What makes a nanobody better against an antibiotic biosynthesis monooxygenase? A mutant-by-mutant walkthrough

The difficulty with this site is that it is greasy and charged at the same time. The surface is mostly helix. One stretch offers F62, I66, A67 and T70, with E59, K63 and E71 set among them, and a second patch is built from M75, A76, A79 and Q80. Two strand residues, I88 and T90, and a loop around K84, P85 and A86 complete it. A binder has to cover the oily parts without stranding the charges, and a side chain that suits one spot may be hopeless a residue away.

The target is an antibiotic biosynthesis monooxygenase from Pseudomonadota, and the sequence used may be just one domain of it. Nobody has measured binding here: the structures and the effects described below all come out of a computer model.

Target sequence: MQSQTLLMNVKDDFEADFVGGLPALMRETSSSPGARSVRAFRNAESANAILFVEEWESEAAFKTYIAWRTERGDMARLAQMLSKPAEITTWSTATQAVSGNARSP

The binder is a nanobody, numbered straight along the chain shown rather than by an antibody scheme.

Starting nanobody: QVQLVESGGGLVQAGGSLRLSCTASGRTSSILEMAWFRQAPGKEREFLATVIWSSGRTYYMDSVKGRFTISRDKGKNTVYLQMDSLKPEDTAVYYCTALDIEPKIRFYWGQGTQVTVSS

In the starting model, CDR3 does much of the work. The backbones of I101 and P103 hydrogen-bond to target K63, E102 forms a salt bridge with the same lysine, K104 pairs with target E59, and I105 sits against F62, K63 and I66. From CDR1, L32 covers A67 and T70. CDR2 adds Y59 against G73 and A76, plus S54 hydrogen-bonded to E71. Each mutant below is compared with the parent, meaning the best design up to that point.

The first mutant combines Y59→W in CDR2 with E102→L in CDR3. This double substitution is predicted to reduce affinity for the target, by a large margin. Y59 touches G73 and A76 in the parent, while W59 keeps only A76. E102 has its salt bridge with K63, and L102 makes just light contact there. Leucine has no charge to offer a lysine, which probably hurts, but the two replacements were made together and the blame can't be divided. The parent stays as it was.

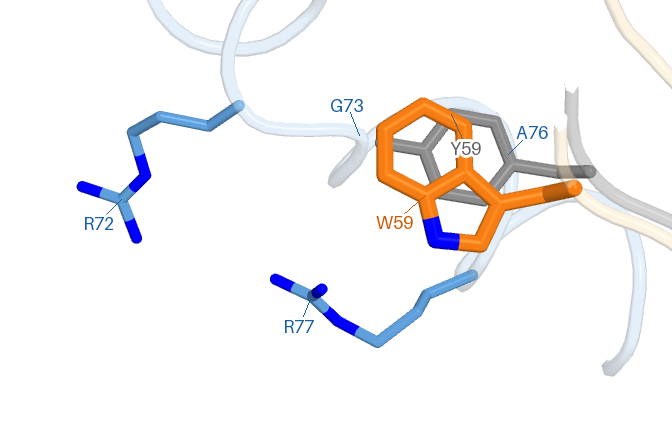
Y59→W in close-up, with the old side chain gray, the new one orange, and target residues R72, G73, A76 and R77 blue. In every panel, a dashed line is a polar contact in that particular model; a bond that most other predictions lack is treated as absent in the text.

Next is I101→P, alone, in CDR3. The binder with I101→P is predicted to outbind the parent, and by a lot. The backbone hydrogen bond from position 101 to K63 survives, and the proline ring now also rests against K63. Nearby, L99 picks up contact with M75. There are costs: P103 loses its own backbone hydrogen bond to K63, and K104 no longer packs against E59, though their salt bridge remains. A plausible reason for the gain is that proline stiffens the loop, so less freedom is lost on binding. I101→P is carried forward, and the new parent has P101.

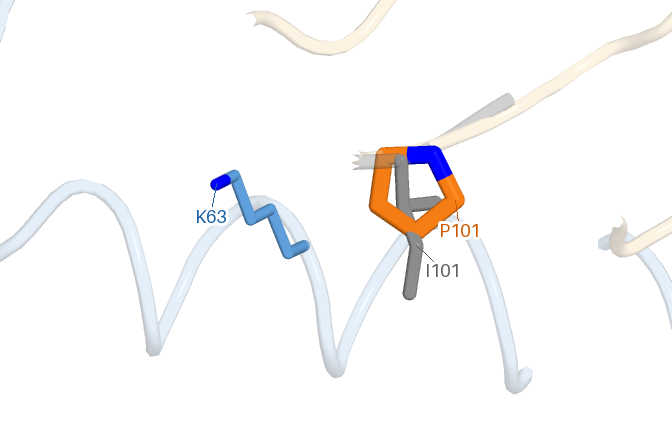
I101→P in close-up, with target residue K63.

L99→F and F107→S, both in CDR3, come as a pair. The predicted verdict on L99→F with F107→S is sharply reduced binding. L99 sits on M75 in the parent, and F99 shifts to I66 instead. F107 lightly touches M75, A86 and I88, while S107 has no lasting contact with the target. Elsewhere, K104 loses its salt bridge with E59 and I105 lets go of I66, with only a new F47 contact on A76 in return. Serine is small and polar, a poor stand-in for phenylalanine near oily residues, but the larger ring at 99 could equally be the problem. The parent is kept.

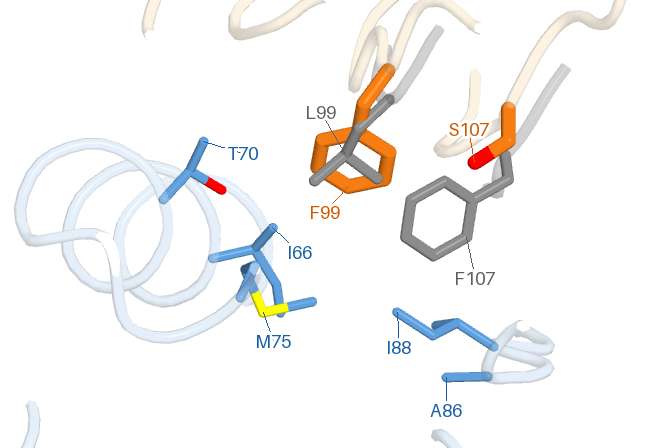
L99→F and F107→S in close-up, with target residues I66, T70, M75, A86 and I88.

The following mutant puts lysine at two hydrophobic positions, L32→K in CDR1 and F107→K in CDR3. The L32→K, F107→K variant is predicted to bind the target far worse. L32 covers A67 and T70 in the parent, and F107 brushes M75, A86 and I88. The model can't place either lysine reliably, so there are no new contacts to read. The likely trouble is a positive charge where the surroundings are largely nonpolar, though the pair doesn't say which lysine matters more. The parent doesn't change.

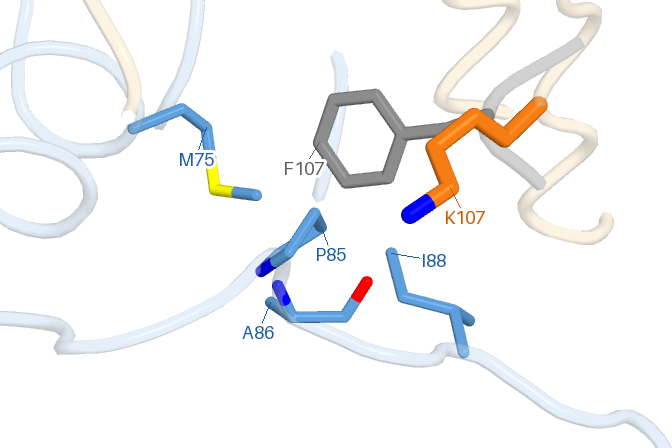
F107→K in close-up, laid onto the pose of the earlier design, with target residues M75, P85, A86 and I88.

E33→I in CDR1 is paired with I105→P in CDR3. Within the binding region, this pair is predicted to disfavor binding to the target strongly. I33 keeps the T70 contact of E33 and adds M75. P105 still touches F62 and K63 but loses I66, and I52 in CDR2 drops its contact with T70. Proline is smaller than isoleucine and probably fills the greasy spot less well, but E33→I may contribute too. The parent stays.

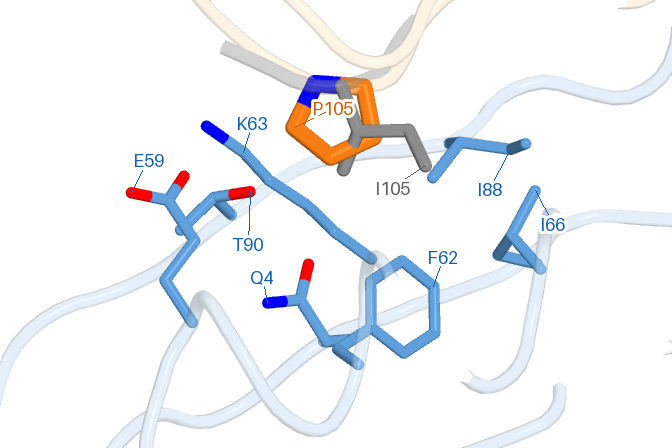
I105→P in close-up, with target residues Q4, E59, F62, K63, I66, I88 and T90.

Another pair, E33→N in CDR1 with T50→M in CDR2, works on the T70 to A76 side of the site. The E33→N, T50→M variant should bind the target about as well as the parent, according to the model. N33 keeps the contact with T70. M50 holds on to A76, as T50 does, and reaches M75 as well. The extra hydrophobic contact brings no visible benefit, either because it is worth little or because one replacement offsets the other. With no gain, the pair isn't adopted.

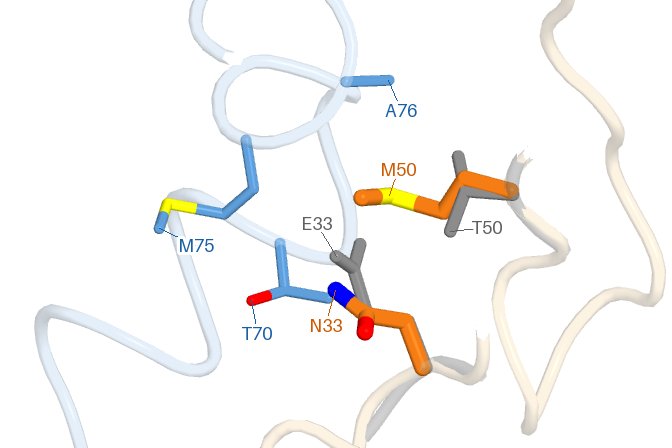
E33→N and T50→M in close-up, with target residues T70, M75 and A76.

P101→F returns to the CDR3 position next to K63. The P101→F substitution is predicted to reduce affinity for the target, with a large effect. F101 still packs against K63, but the backbone hydrogen bond that P101 makes to that lysine is gone, and L32 loses its contact with A67. The bulky ring probably doesn't fit without disturbing its neighbors. P101 stays in the parent.

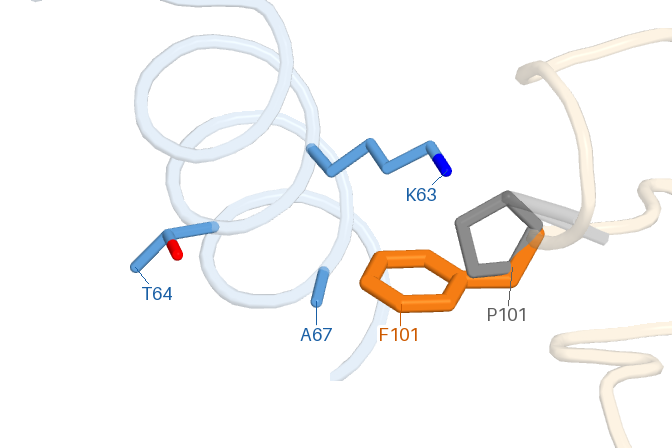
P101→F in close-up, with target residues K63, T64 and A67.

L99→I is about as gentle as a replacement gets: same atoms, different branching. The binder with L99→I is nonetheless predicted to underperform the parent, clearly though not drastically. I99 keeps the contact with M75 that L99 has, and the only listed loss is I105's contact with K63. The different shape may nudge the loop, but the contacts explain the result only in part. L99 remains.

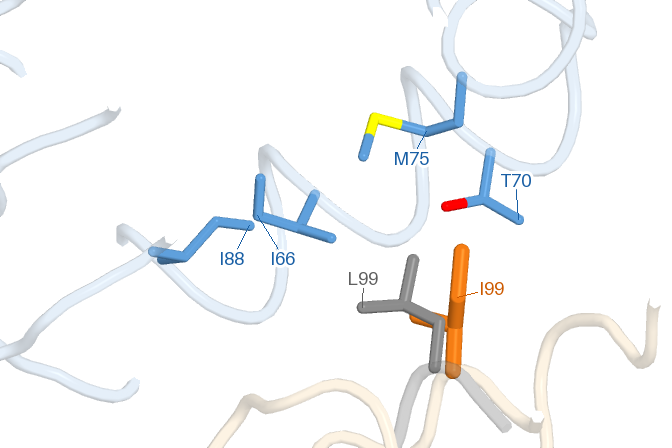
L99→I in close-up, with target residues I66, T70, M75 and I88.

L32→I in CDR1 and L99→D in CDR3 are tried together. The verdict on L32→I with L99→D is much reduced binding, again as a prediction. In the parent, L32 lies on A67 and T70, and L99 on M75. Neither new side chain gets a trustworthy position in the model. Aspartate brings a negative charge to a spot that had leucine against methionine, so it is the natural suspect, but L32→I isn't cleared by this pair. The parent carries on.

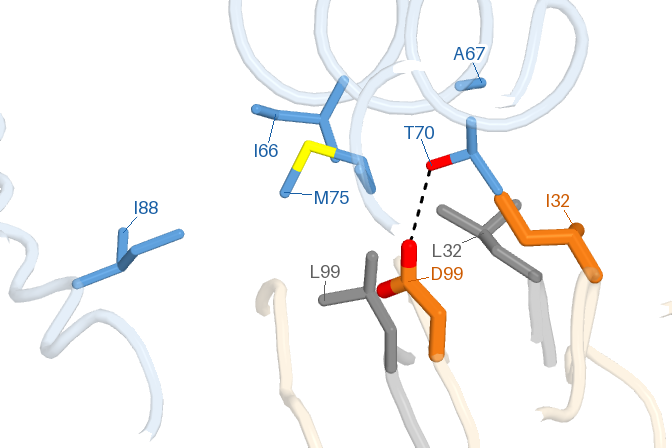
L99→D and L32→I in close-up, with target residues I66, A67, T70, M75 and I88.

L32→V in CDR1 is joined by P103→I in CDR3. The L32→V, P103→I variant is predicted to bind the target far worse. L32 has its usual A67 and T70 contacts, and P103 only grazes E59 and K63 in the parent. The placement of both replacements is uncertain. Valine is shorter than leucine and may not reach as far, while losing a proline may loosen the loop; the data can't separate the two. The parent is retained.

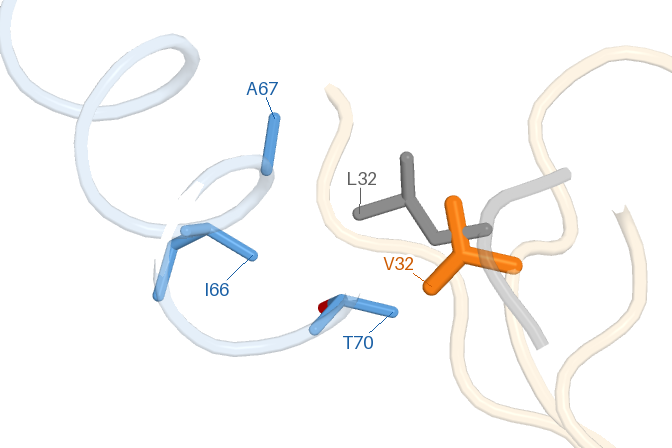
L32→V in close-up, with target residues I66, A67 and T70.

E33→H tests the CDR1 position by itself. Within the binding region, E33→H is predicted to disfavor binding to the target, by a clear but not extreme margin. H33 keeps T70 and gains M75, so on contacts alone it looks at least as good as E33. The contacts don't explain the drop. E33 stays.

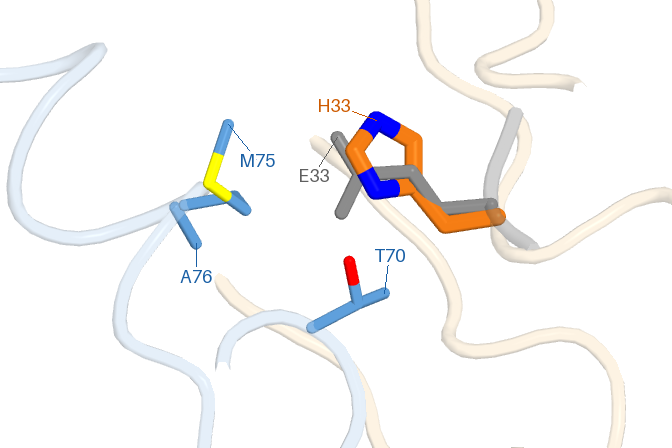
E33→H in close-up, with target residues T70, M75 and A76.

E102→L appears again, now with R106→E, both in CDR3. The E102→L, R106→E variant should bind the target much less tightly than the parent, by the model's estimate. L102 gives up the salt bridge with K63 for a slight touch. R106 only skims I88, and E106 has no stable contact. K104 also loses its salt bridge with E59. Losing both charge pairs probably costs a good deal, though the share of each replacement is unknown. The parent holds.

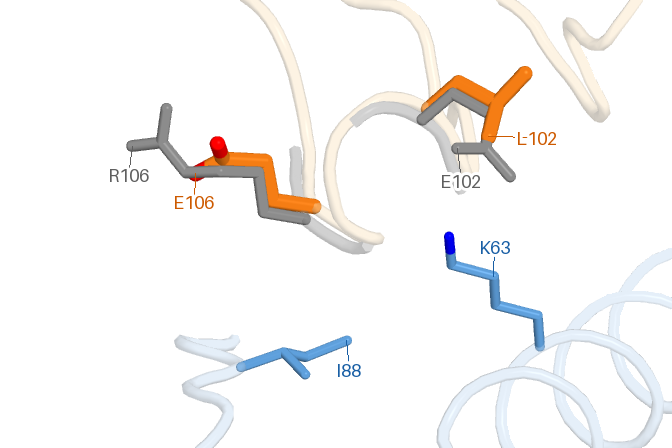
E102→L and R106→E in close-up, with target residues K63 and I88.

R57→T in CDR2 goes with I105→R in CDR3. The R57→T, I105→R substitution is predicted to reduce affinity for the target by a large margin. R57 has no stable contact in the current parent, whereas I105 sits on F62, K63 and I66. The model isn't sure where either new side chain goes. Arginine puts a positive charge beside K63 and among oily residues, which is likely unfavorable, but the pair leaves R57→T untested on its own. The parent is unchanged.

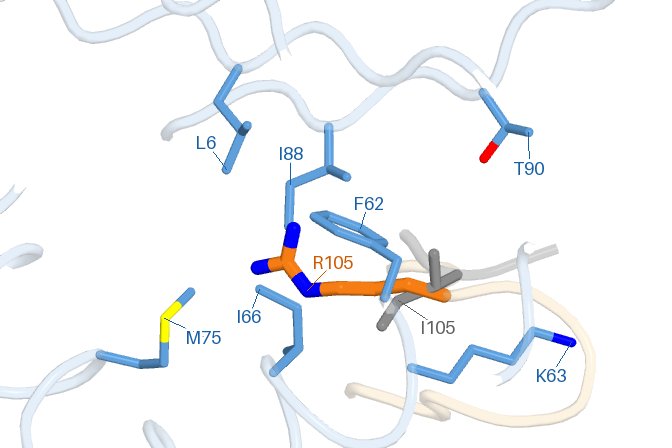
I105→R in close-up, laid onto the pose of the earlier design, with target residues L6, F62, K63, I66, M75, I88 and T90.

K104→D and R106→K both alter charged CDR3 residues. The binder with K104→D and R106→K is predicted to underperform the parent badly. K104 has a salt bridge with E59; D104 sets a negative charge close to that same glutamate. K106 skims I88 just as R106 does. Repulsion at 104 is the likelier cause, though R106→K isn't tested separately. The parent remains.

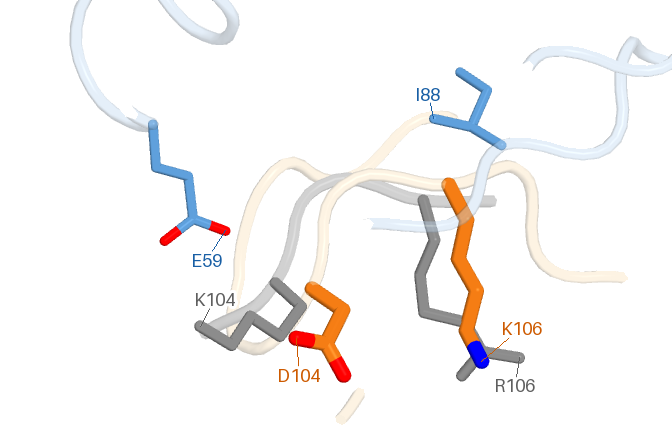
K104→D and R106→K in close-up, with target residues E59 and I88.

E102→K reverses the charge facing K63, with nothing else altered. The predicted verdict on E102→K is reduced binding, a plain loss rather than a huge one. The salt bridge disappears and K102 finds no stable contact. Two lysines repel each other, which fits the result. Because this replacement stands alone, it is the cleanest evidence for E102, which stays.

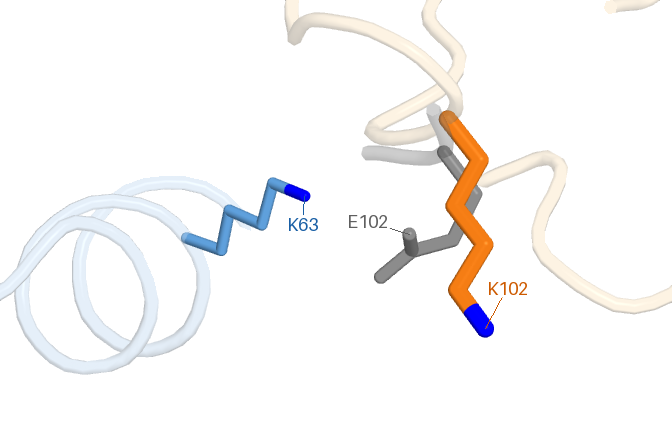
E102→K in close-up, with target residue K63.

R57→V in CDR2 is combined with E102→W in CDR3. The R57→V, E102→W variant is predicted to bind the target far worse. R57 has no steady contact to lose, while E102 has its salt bridge with K63. Neither replacement is placed with confidence. Tryptophan is large and can't supply the negative charge, so it probably contributes, but the two changes aren't separated. The parent is kept.

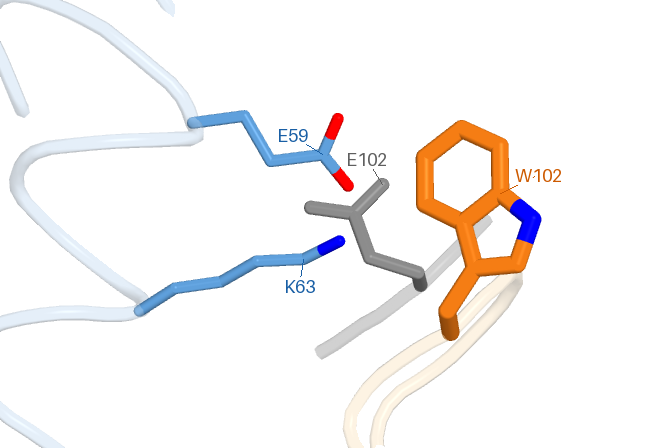
E102→W in close-up, with target residues E59 and K63.

D100→N and K104→R are neighbors in CDR3. Within the binding region, D100→N with K104→R is predicted to favor binding to the target, by a plain margin. R104 keeps the salt bridge with E59. Position 100 has no stable target contact before or after. Around them, L99 gains I66 and F107 now packs on I88. Arginine preserves the needed positive charge, but the model doesn't show which of the two replacements brings the gain. Both are carried forward, so the parent now has N100, P101 and R104.

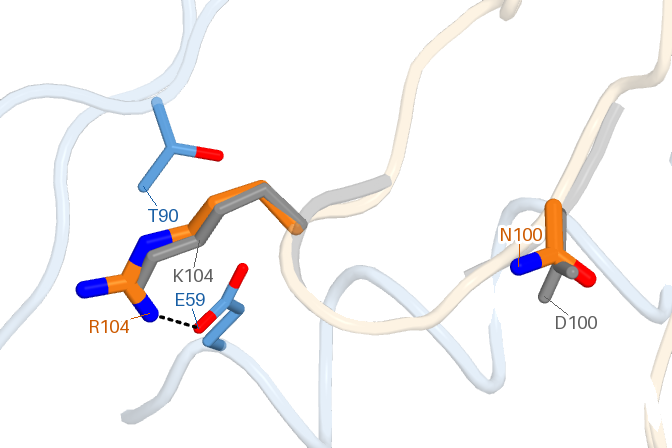
K104→R and D100→N in close-up, with target residues E59 and T90.

P101→Q goes back to the residue beside K63. The P101→Q variant should bind the target less tightly than the parent, again by prediction and by a clear margin. Locally it looks good: Q101 keeps the backbone hydrogen bond and the packing on K63, and its side chain adds a hydrogen bond to the K63 backbone. Farther off, L99 loses I66 and R45 loses P85, while several framework contacts around S83, K84 and P85 rearrange. Losing proline's stiffness may outweigh the extra hydrogen bond. P101 stays.

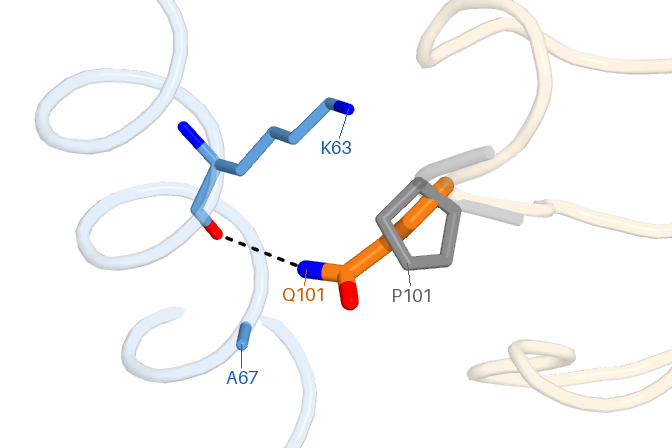
P101→Q in close-up, with target residues K63 and A67.

That leaves the design with D100→N, I101→P and K104→R as the overall best, predicted to bind far better than the starting nanobody.

Final nanobody: QVQLVESGGGLVQAGGSLRLSCTASGRTSSILEMAWFRQAPGKEREFLATVIWSSGRTYYMDSVKGRFTISRDKGKNTVYLQMDSLKPEDTAVYYCTALNPEPRIRFYWGQGTQVTVSS

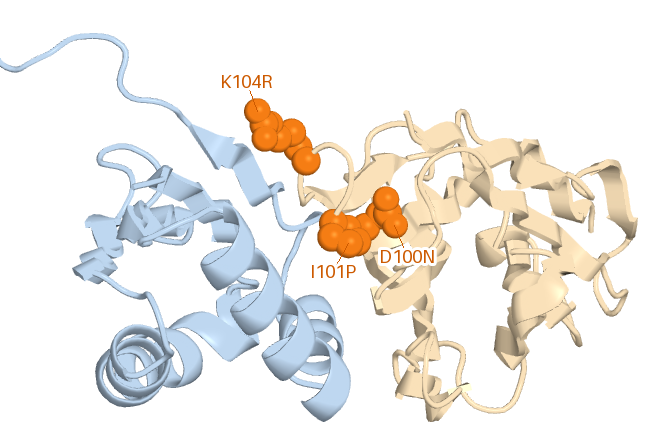
The whole final complex, target pale blue and binder pale orange, with the side chains that differ from the start as orange spheres.

So what does this target want? The predictions favor a CDR3 that answers its charges in order. Position 102 should be negative to meet K63: lysine alone there loses, and leucine and tryptophan lose in pairs. Position 104 should be positive to meet E59, where arginine is acceptable and aspartate sits in a losing pair. Between L99 and E102, proline at 101 is the best of the four residues tried, and phenylalanine and glutamine both lose on their own, even though each still touches K63.

The oily positions want hydrophobic side chains of the right shape. L99, against I66 and M75, is better than isoleucine by itself. I105 fits F62 and I66, and both of its replacements fall in losing pairs. L32, over I66, A67 and T70, and F107, near M75, A86 and I88, are also best left alone, with the doubt that they were only ever changed alongside something else. In CDR2, keeping Y59 on G73 and A76 and S54 on E71 is sensible, though S54 was never tested. Position 33 is subtler: histidine loses despite an added contact, and asparagine is tolerated alongside T50→M.

What to avoid, on these predictions, is a matching charge opposite K63 or E59, a charged side chain in the greasy spots, and the assumption that one more contact means a better binder.